User: Which surface of the target does this minibinder cover? The target is a bacterial Thoeris anti-defense 2-like domain-containing protein, and the binder has 67 residues.

Target sequence: MKEYIGVKLIKAEPMNLIDAEEKLQKKIKPGNEPGYLVVYQDGYMSWSPKEQFKEAYRETDGMTFGFAIEAAKQGFKIARAGWNGKGMFVVLMDALKLPAHSSQEPGAKVNDRTAKYIGEDTPLESQPYFAMWTAQGKWQPGWLASQADMLAEDWRIVS

Starting binder sequence: SKYEEIIAKLSRRYSKLAEKSEDKAQVLRARNYLEILKAMLEEDGSPSDIEFMIEEVEQELDALEGQ

This is the structural model for those sequences.
Amino acid sequence: MKEYIGVKLIKAEPMNLIDAEEKLQKKIKPGNEPGYLVVYQDGYMSWSPKEQFKEAYRETDGMTFGFAIEAAKQGFKIARAGWNGKGMFVVLMDALKLPAHSSQEPGAKVNDRTAKYIGEDTPLESQPYFAMWTAQGKWQPGWLASQADMLAEDWRIVS
Amino acid sequence: SKYEEIIAKLSRRYSKLAEKSEDKAQVLRARNYLEILKAMLEEDGSPSDIEFMIEEVEQELDALEGQ
Repeated sequence: MKEYIGVKLIKAEPMNLIDAEEKLQKKIKPGNEPGYLVVYQDGYMSWSPKEQFKEAYRETDGMTFGFAIEAAKQGFKIARAGWNGKGMFVVLMDALKLPAHSSQEPGAKVNDRTAKYIGEDTPLESQPYFAMWTAQGKWQPGWLASQADMLAEDWRIVS
Repeated sequence: SKYEEIIAKLSRRYSKLAEKSEDKAQVLRARNYLEILKAMLEEDGSPSDIEFMIEEVEQELDALEGQ
């Protein structure tokens, strides 16, 4: 059997087993215990025991770095609470895949500034990259996480 | 300015495409890129950063349209 590790964005509320069974209209297991009603992004509902839920999920305003990276992959802006509300955030930018400047095809293509360096007939292909909106209101492509950032647990999704 | 005109066109295109899309991550990326582009203009960002971000927004909108 292969091992898997997962990260999902969900909504949840505290709910004991018996109340969840009534809401879901199904029997899950005997007894009663604390847990969470879990609502997935497609609307599917399940119930999770409290300790199992806490191992799998964090609130989106107190995430570890790994959870924050997975949120960024889903298109969310991420930030540290410790950045003190300066409007700073990090996003994961999609890989660029642009036809050469010389392309006659409709749509986006390599601009003339970049073509001066890579040539008129050279398409642009980048890797995905992180970028930051800084506290000074500047754009910083190629943001690099510090050790403190990677070990922090105050990551949050921002609007 | 010409950038304000471009951003207005991109915003209208985004609104139309976002209403029809079921790809939540793609819609969110496109929205965020457009918001960053607007913020660059408000902060008197360099023309090269603005023009590069316009291309990023256009690529995201092209991806939404192809869905």

Model: It covers a largely nonpolar stretch of strands, including the target's Phe89, Met93, Leu96, Trp133 and Trp139. Around them lie polar target residues such as Lys77, Asp94, Asn111 and Arg113. The binder lays its second and third helices across this surface. Every structure and outcome here is computed, and none comes from a measurement.

User: The first candidate carries A39E, E43R, E55R and Q59Y. Say what they do to the interaction with the target.

Model: They loosen the predicted interaction greatly. No reliable pose emerges, so only the old contacts are known. The binder's Ala39 and Glu43 rest on target Trp133, Glu55 hydrogen-bonds to target Asn111, and Gln59 bonds to the target backbone at Ala95 and Lys97. Tyrosine may be unable to replace that glutamine, but no mutation is isolated. The starting sequence remains the working design.

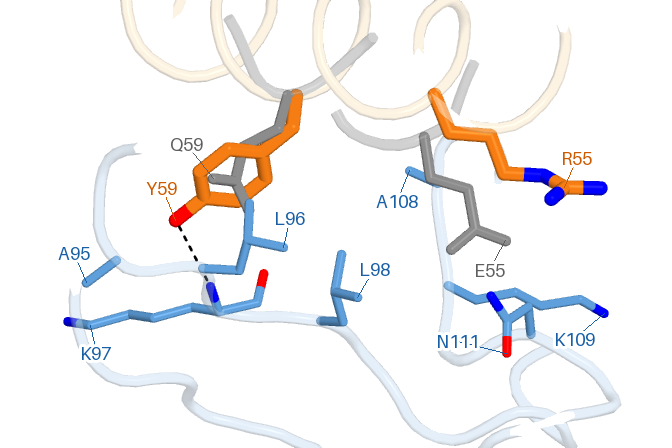
Q59Y and E55R near target Ala95, Leu96, Lys97 and Asn111, with old side chains gray, new ones orange and target residues blue. Here and below, any dashes link polar atoms that lie close in one sampled model; only those that persist from model to model count as bonds in the text.

User: What do I36L and Q59D do to binding?

Model: Predicted binding weakens sharply, and the complex cannot be modelled with confidence. Binder Ile36, in helix 2, fits against target Phe89, Trp133 and Trp139. Leucine branches differently, while aspartate at 59 may be too short for glutamine's backbone bonds. Either could be responsible, and neither is kept.

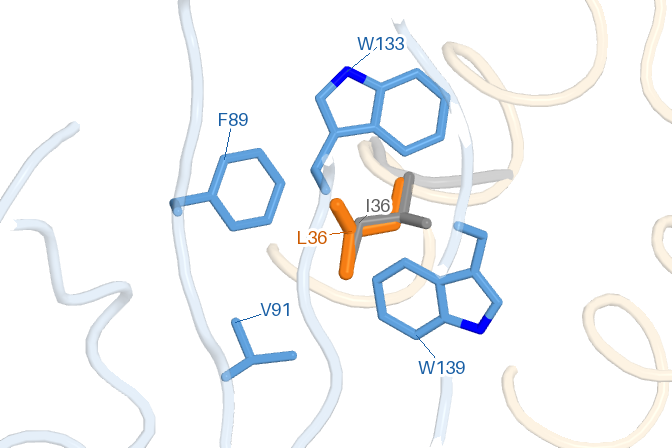
I36L laid onto the earlier design's pose, beside target Phe89, Val91, Trp133 and Trp139.

User: After I36V and E55A, does binding go down?

Model: No, it is predicted to go up. Binder Val36 meets the same aromatic rings as isoleucine. In helix 3, Ala55 gives up the bond to target Asn111 and settles against Leu96 and Leu98. Binder Tyr33 adds a bond to the target's Leu92 backbone, and Phe52 reaches target Thr114 and Leu124. Smaller side chains may let the helices seat better, though the credit cannot be divided. This becomes the working design.

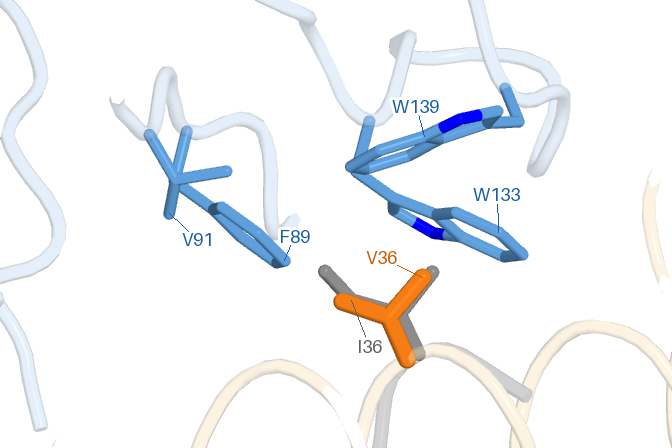
I36V among target Phe89, Val91, Trp133 and Trp139.

User: Say what E43H does to the interaction.

Model: Nothing notable; the modelled interaction holds. Histidine, late in helix 2, still leans on target Trp133 and also touches Gly137, while binder Phe52 loses target Thr114. The negative charge seems dispensable here. The working design keeps Glu43.

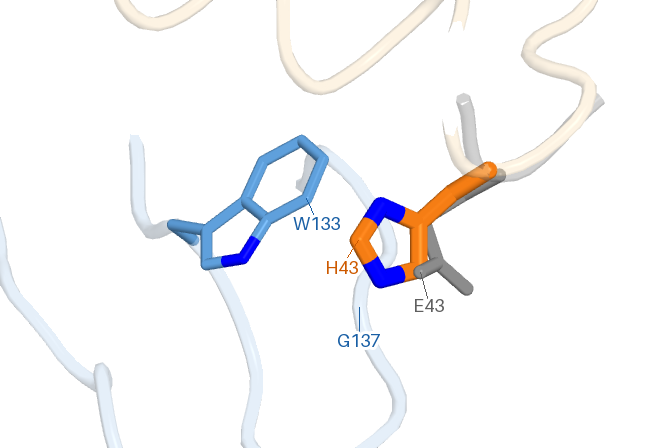
E43H beside target Trp133 and Gly137.

User: What does R29Y do to binding?

Model: It weakens predicted binding severely, leaving no dependable pose. Binder Arg29, in helix 2, lies against target Asp94 and forms a salt bridge with it. A neutral, rigid tyrosine cannot supply that charge pairing, which probably explains the loss. Arg29 stays.

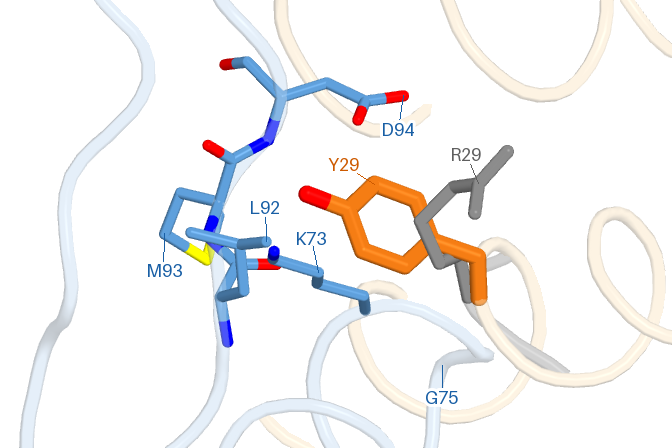
R29Y laid onto the earlier design's pose, near target Lys73, Gly75 and Asp94.

User: Does binding drop after E58Q?

Model: No, the prediction stays about level. Either side chain at this helix 3 position only grazes target Ala108, so the charge probably matters little. Binder Phe52 again slips off target Thr114. The mutation is not adopted.

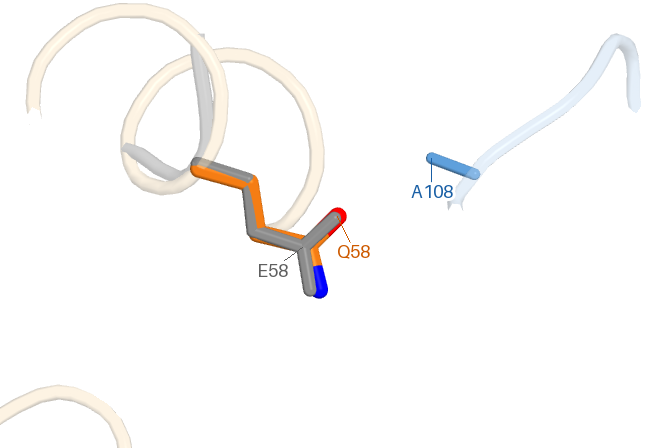
E58Q near target Ala108.

User: Say what A25L and A39R do to the interaction.

Model: They loosen it in the prediction. Binder Leu25 touches target Gln74, as alanine does. Arg39 keeps target Trp133 and bonds to the Gly87 backbone, but brings positive charge close to target Lys77. The binder's Tyr33 also loses its bond to target Leu92, and Ala55 leaves target Leu96. Repulsion is a plausible cause, though Leu25 may contribute. Both are dropped.

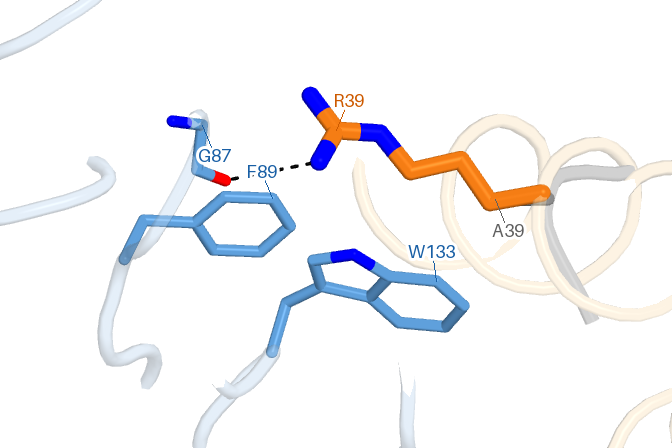
A39R beside target Gly87, Phe89 and Trp133.

User: What do V36A, A39S, D49H and F52Y do to binding?

Model: Predicted binding is far weaker, with no trustworthy pose. Alanine at 36 offers the target's aromatic rings less surface, and serine at 39 puts a polar group by target Trp133. Tyrosine adds a hydroxyl where binder Phe52 nestles among target Leu96, Leu98, Thr114 and Leu124. Binder Asp49 only skims target Trp139. The blame cannot be assigned, and the working design stands.

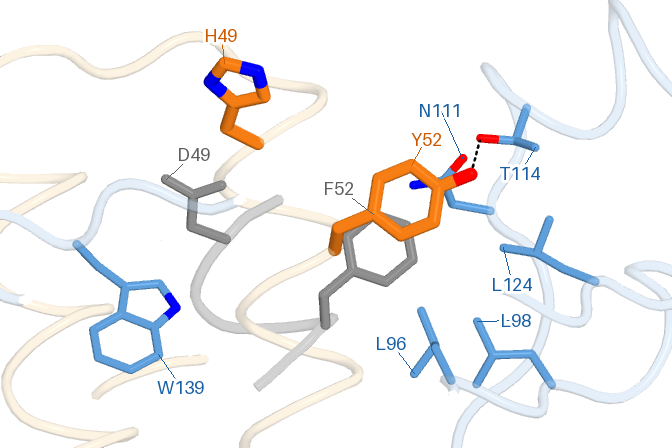
F52Y and D49H with target Leu96, Leu98, Thr114, Leu124 and Trp139.

User: After N32T, does binding go down?

Model: No, predicted binding rises. Threonine, midway along helix 2, preserves asparagine's bond to the target's Gly75 backbone and its contact with Lys77. It also reaches target Val91, as does binder Tyr33. Its methyl group probably suits this partly nonpolar spot. The gain comes even though binder Val36 loses target Trp133 and Glu56 loses its bond to target Tyr129. Thr32 joins the working design.

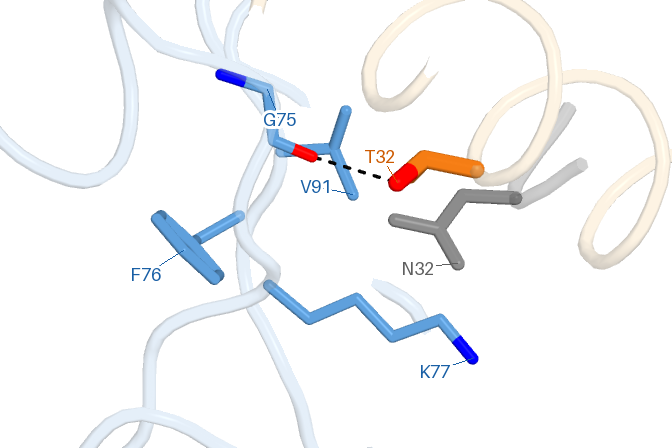
N32T with target Gly75, Phe76, Lys77 and Val91.

User: Say what K24P, L28T, A39L and E60V do to the interaction.

Model: They tighten the modelled interaction. Binder Pro24 gives up lysine's bond to the target's Gln41 backbone, and Thr28 keeps leucine's contacts with target Gly75 and Phe76. Leu39 now reaches target Phe89 as well as Trp133. Val60 has no lasting contact, but it removes a negative charge from beside target Asp94. Extra packing and reduced repulsion are plausible reasons, though neither is isolated. All four are carried forward.

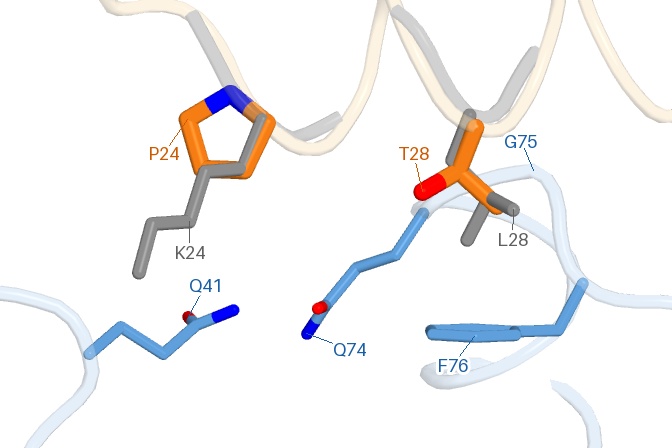
L28T and K24P near target Gln41, Gln74, Gly75 and Phe76.

User: What do M40Q, E43R, S48T and D49I do to binding?

Model: They weaken predicted binding greatly. The contacts hardly change: binder Gln40 still meets target Trp133 and Trp139, Arg43 stays on Trp133, and positions 48 and 49 remain marginal. Binder Ala55 loses target Leu96, while Glu56 regains its bond to target Tyr129. A polar amide replacing methionine against the tryptophans is one suspect among four mutations. None is kept.

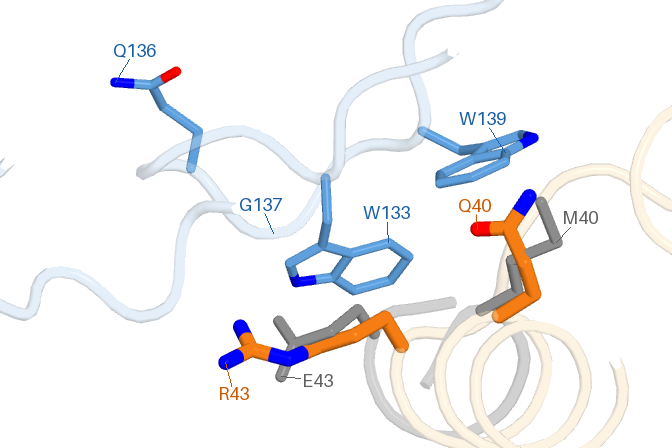
M40Q and E43R near target Trp133, Gln136, Gly137 and Trp139.

User: Is binding lower after E43N and D49E?

Model: No, it is expected to stay about the same. Binder Asn43 still rests on target Trp133, and Glu49, like aspartate, only brushes Trp139. Both positions seem to accept these polar substitutions. The working design is unchanged.

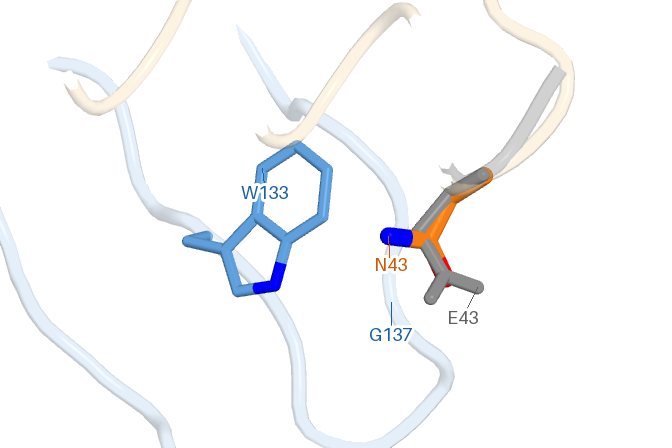
E43N beside target Trp133 and Gly137.

User: Say what M40E does to the interaction.

Model: It loosens the predicted interaction dramatically. Glutamate touches target Trp133 and Trp139 just as methionine does, and binder Glu56 regains its bond to target Tyr129. However, covering a carboxylate with aromatic rings probably strips it of water with little in return. A need for a nonpolar side chain would also fit the earlier result with glutamine. Met40 stays.

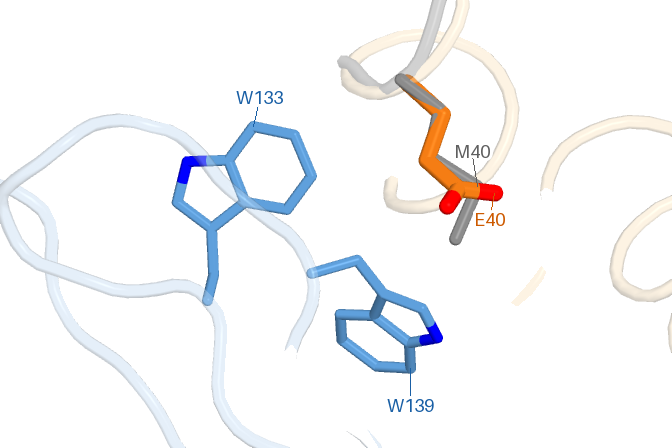
M40E against target Trp133 and Trp139.

User: What does Y33L do to binding?

Model: It weakens binding in the model. Binder Tyr33, in helix 2, lies on target Val91 and Met93 and hydrogen-bonds to the backbone at Leu92 and Asp94. Leucine retains only Met93, probably because it lacks the reach and the hydroxyl. New bonds from binder Ser48 and Glu56 to target Arg113 and Tyr129 do not compensate. Tyr33 is retained.

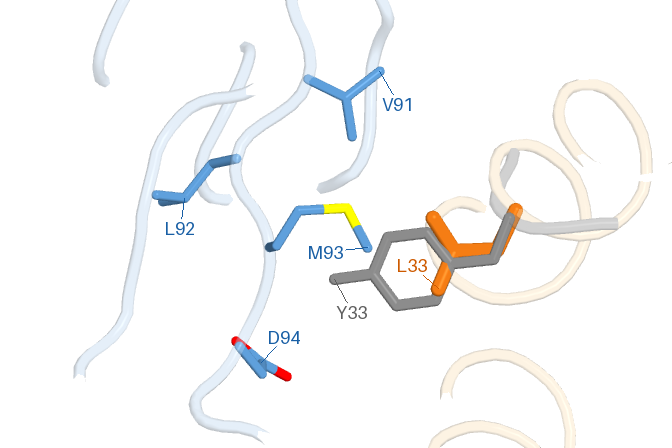
Y33L with target Val91, Leu92, Met93 and Asp94.

User: After E56H, does binding go down?

Model: No, it goes up in the prediction. Histidine, in helix 3, keeps the contacts with target Met93 and Leu96 and bonds to Tyr129. Glutamate makes that bond in some weaker candidates, so a largely neutral ring on nonpolar neighbors may matter more. Binder Glu51 gains a salt bridge to target Arg113 and Phe52 reaches target Tyr129, although Tyr33 loses target Val91 and Leu92. His56 enters the working design.

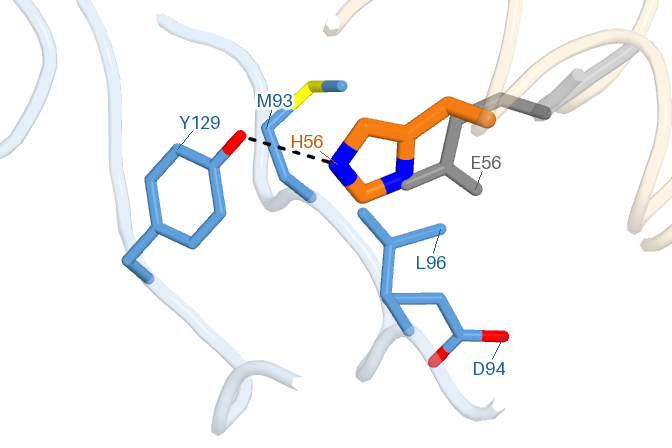
E56H with target Met93, Asp94, Leu96 and Tyr129.

User: Say what T28I does to the interaction.

Model: Nothing notable is predicted. Isoleucine lies against target Gly75 and Phe76, as threonine does and leucine did before it. This helix 2 position appears not to need the hydroxyl. The working design keeps Thr28.

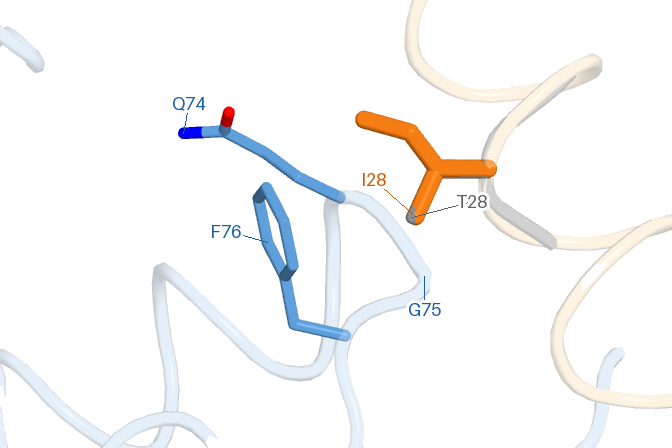
T28I beside target Gln74, Gly75 and Phe76.

User: What do L39D and H56R do to binding?

Model: They weaken predicted binding. Binder Asp39 loses target Phe89 and leaves a charge against Trp133. Arg56 stays on target Met93 and Leu96 but trades the Tyr129 bond for one to the Asp94 backbone. The binder's Phe52 and Ala55 also lose packing. Both mutations put charge on nonpolar surface, so either may be at fault, and both are set aside.

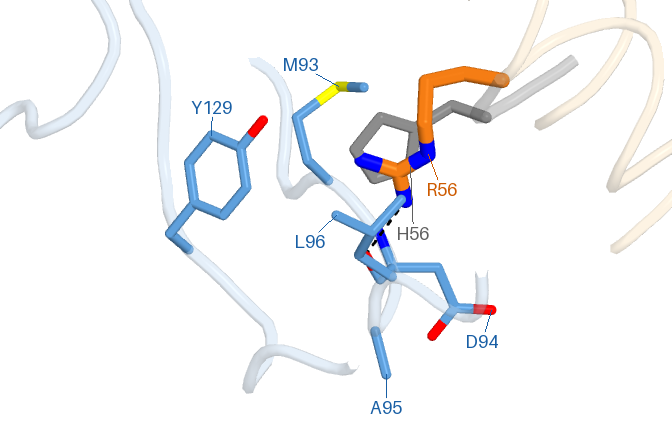
H56R with target Met93, Asp94, Leu96 and Tyr129.

User: Does binding fall after V36S, E51L, I54L and A55N?

Model: Yes, it is predicted to fall. Binder Ser36 loses target Phe89, and Leu51 swaps the salt bridge with target Arg113 for contact with Tyr117. Leu54 remains peripheral. Asn55 gains target Leu98, Leu124 and a bond to Thr114, while binder Met40 comes off target Trp133. The lost aromatic packing and salt bridge may outweigh the gains, but no mutation is isolated. The working design stands.

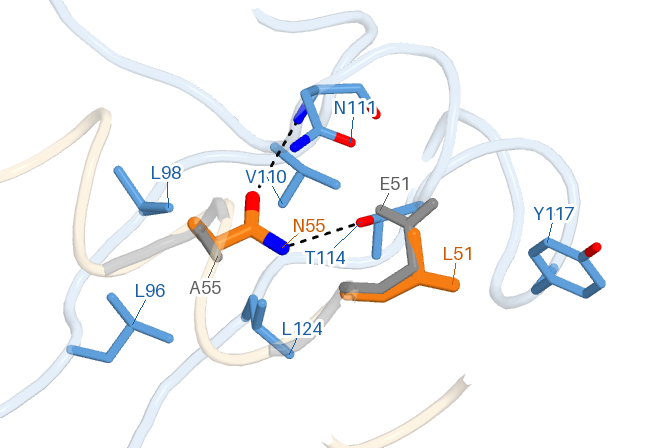
A55N and E51L near target Leu96, Leu98, Thr114, Tyr117 and Leu124.

User: Say what Y33V does to the interaction.

Model: It loosens the computed interaction. Valine still touches target Met93 but cannot make tyrosine's bond to the Asp94 backbone. Binder Arg29 also loses its salt bridge to that aspartate, and Phe52 leaves target Tyr129. As with leucine, nonpolar contact alone seems insufficient. Tyr33 stays.

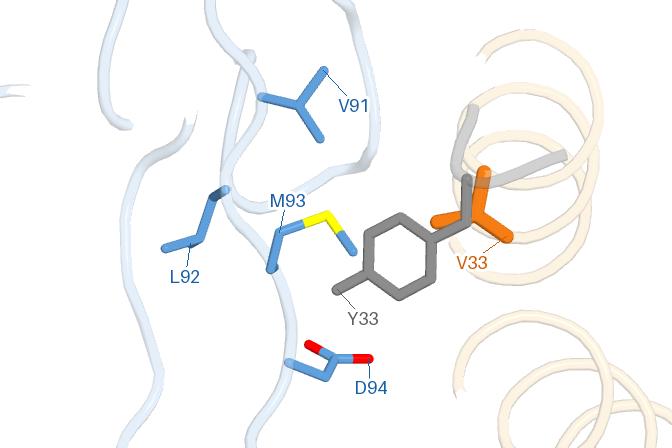
Y33V with target Val91, Leu92, Met93 and Asp94.

User: Which design is best overall?

Model: The working design carrying K24P, L28T, N32T, I36V, A39L, E55A, E56H and E60V. It is predicted to bind far better than the start, and its interface is modelled with confidence.

Final binder sequence: SKYEEIIAKLSRRYSKLAEKSEDPAQVTRARTYLEVLKLMLEEDGSPSDIEFMIAHVEQVLDALEGQ

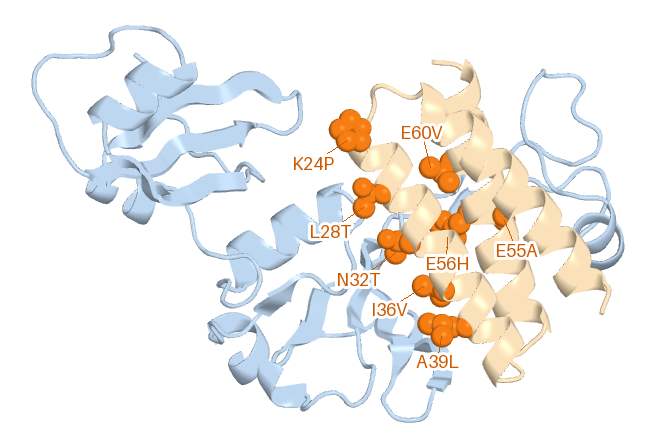
The whole final complex, with the target pale blue, the binder pale orange and side chains that differ from the start as orange spheres.

User: What does this target want from a binder?

Model: On helix 2, the predictions favor nonpolar side chains over the target's Phe89, Trp133 and Trp139. Binder Met40 has the clearest support, while Val36 and Leu39 come from combined mutations. They also favor Arg29 pairing with target Asp94, Tyr33 bonding to that residue's backbone, and Thr32 combining a bond to target Gly75 with packing on Val91.

On helix 3, they favor the binder's Phe52, Ala55 and His56 around target Leu96, with histidine supported by a single mutation. Binder Gln59 holds the target backbone and Glu51 pairs with target Arg113, though neither is changed alone. Binder positions 28, 43, 49 and 58 accept some substitutions with little predicted effect.

The predictions argue against charge at binder position 40, tyrosine in place of Arg29, and an aliphatic side chain in place of Tyr33. Less certainly, they disfavor polar residues at 36 or 39, and like charges near the target's Lys77 or Asp94.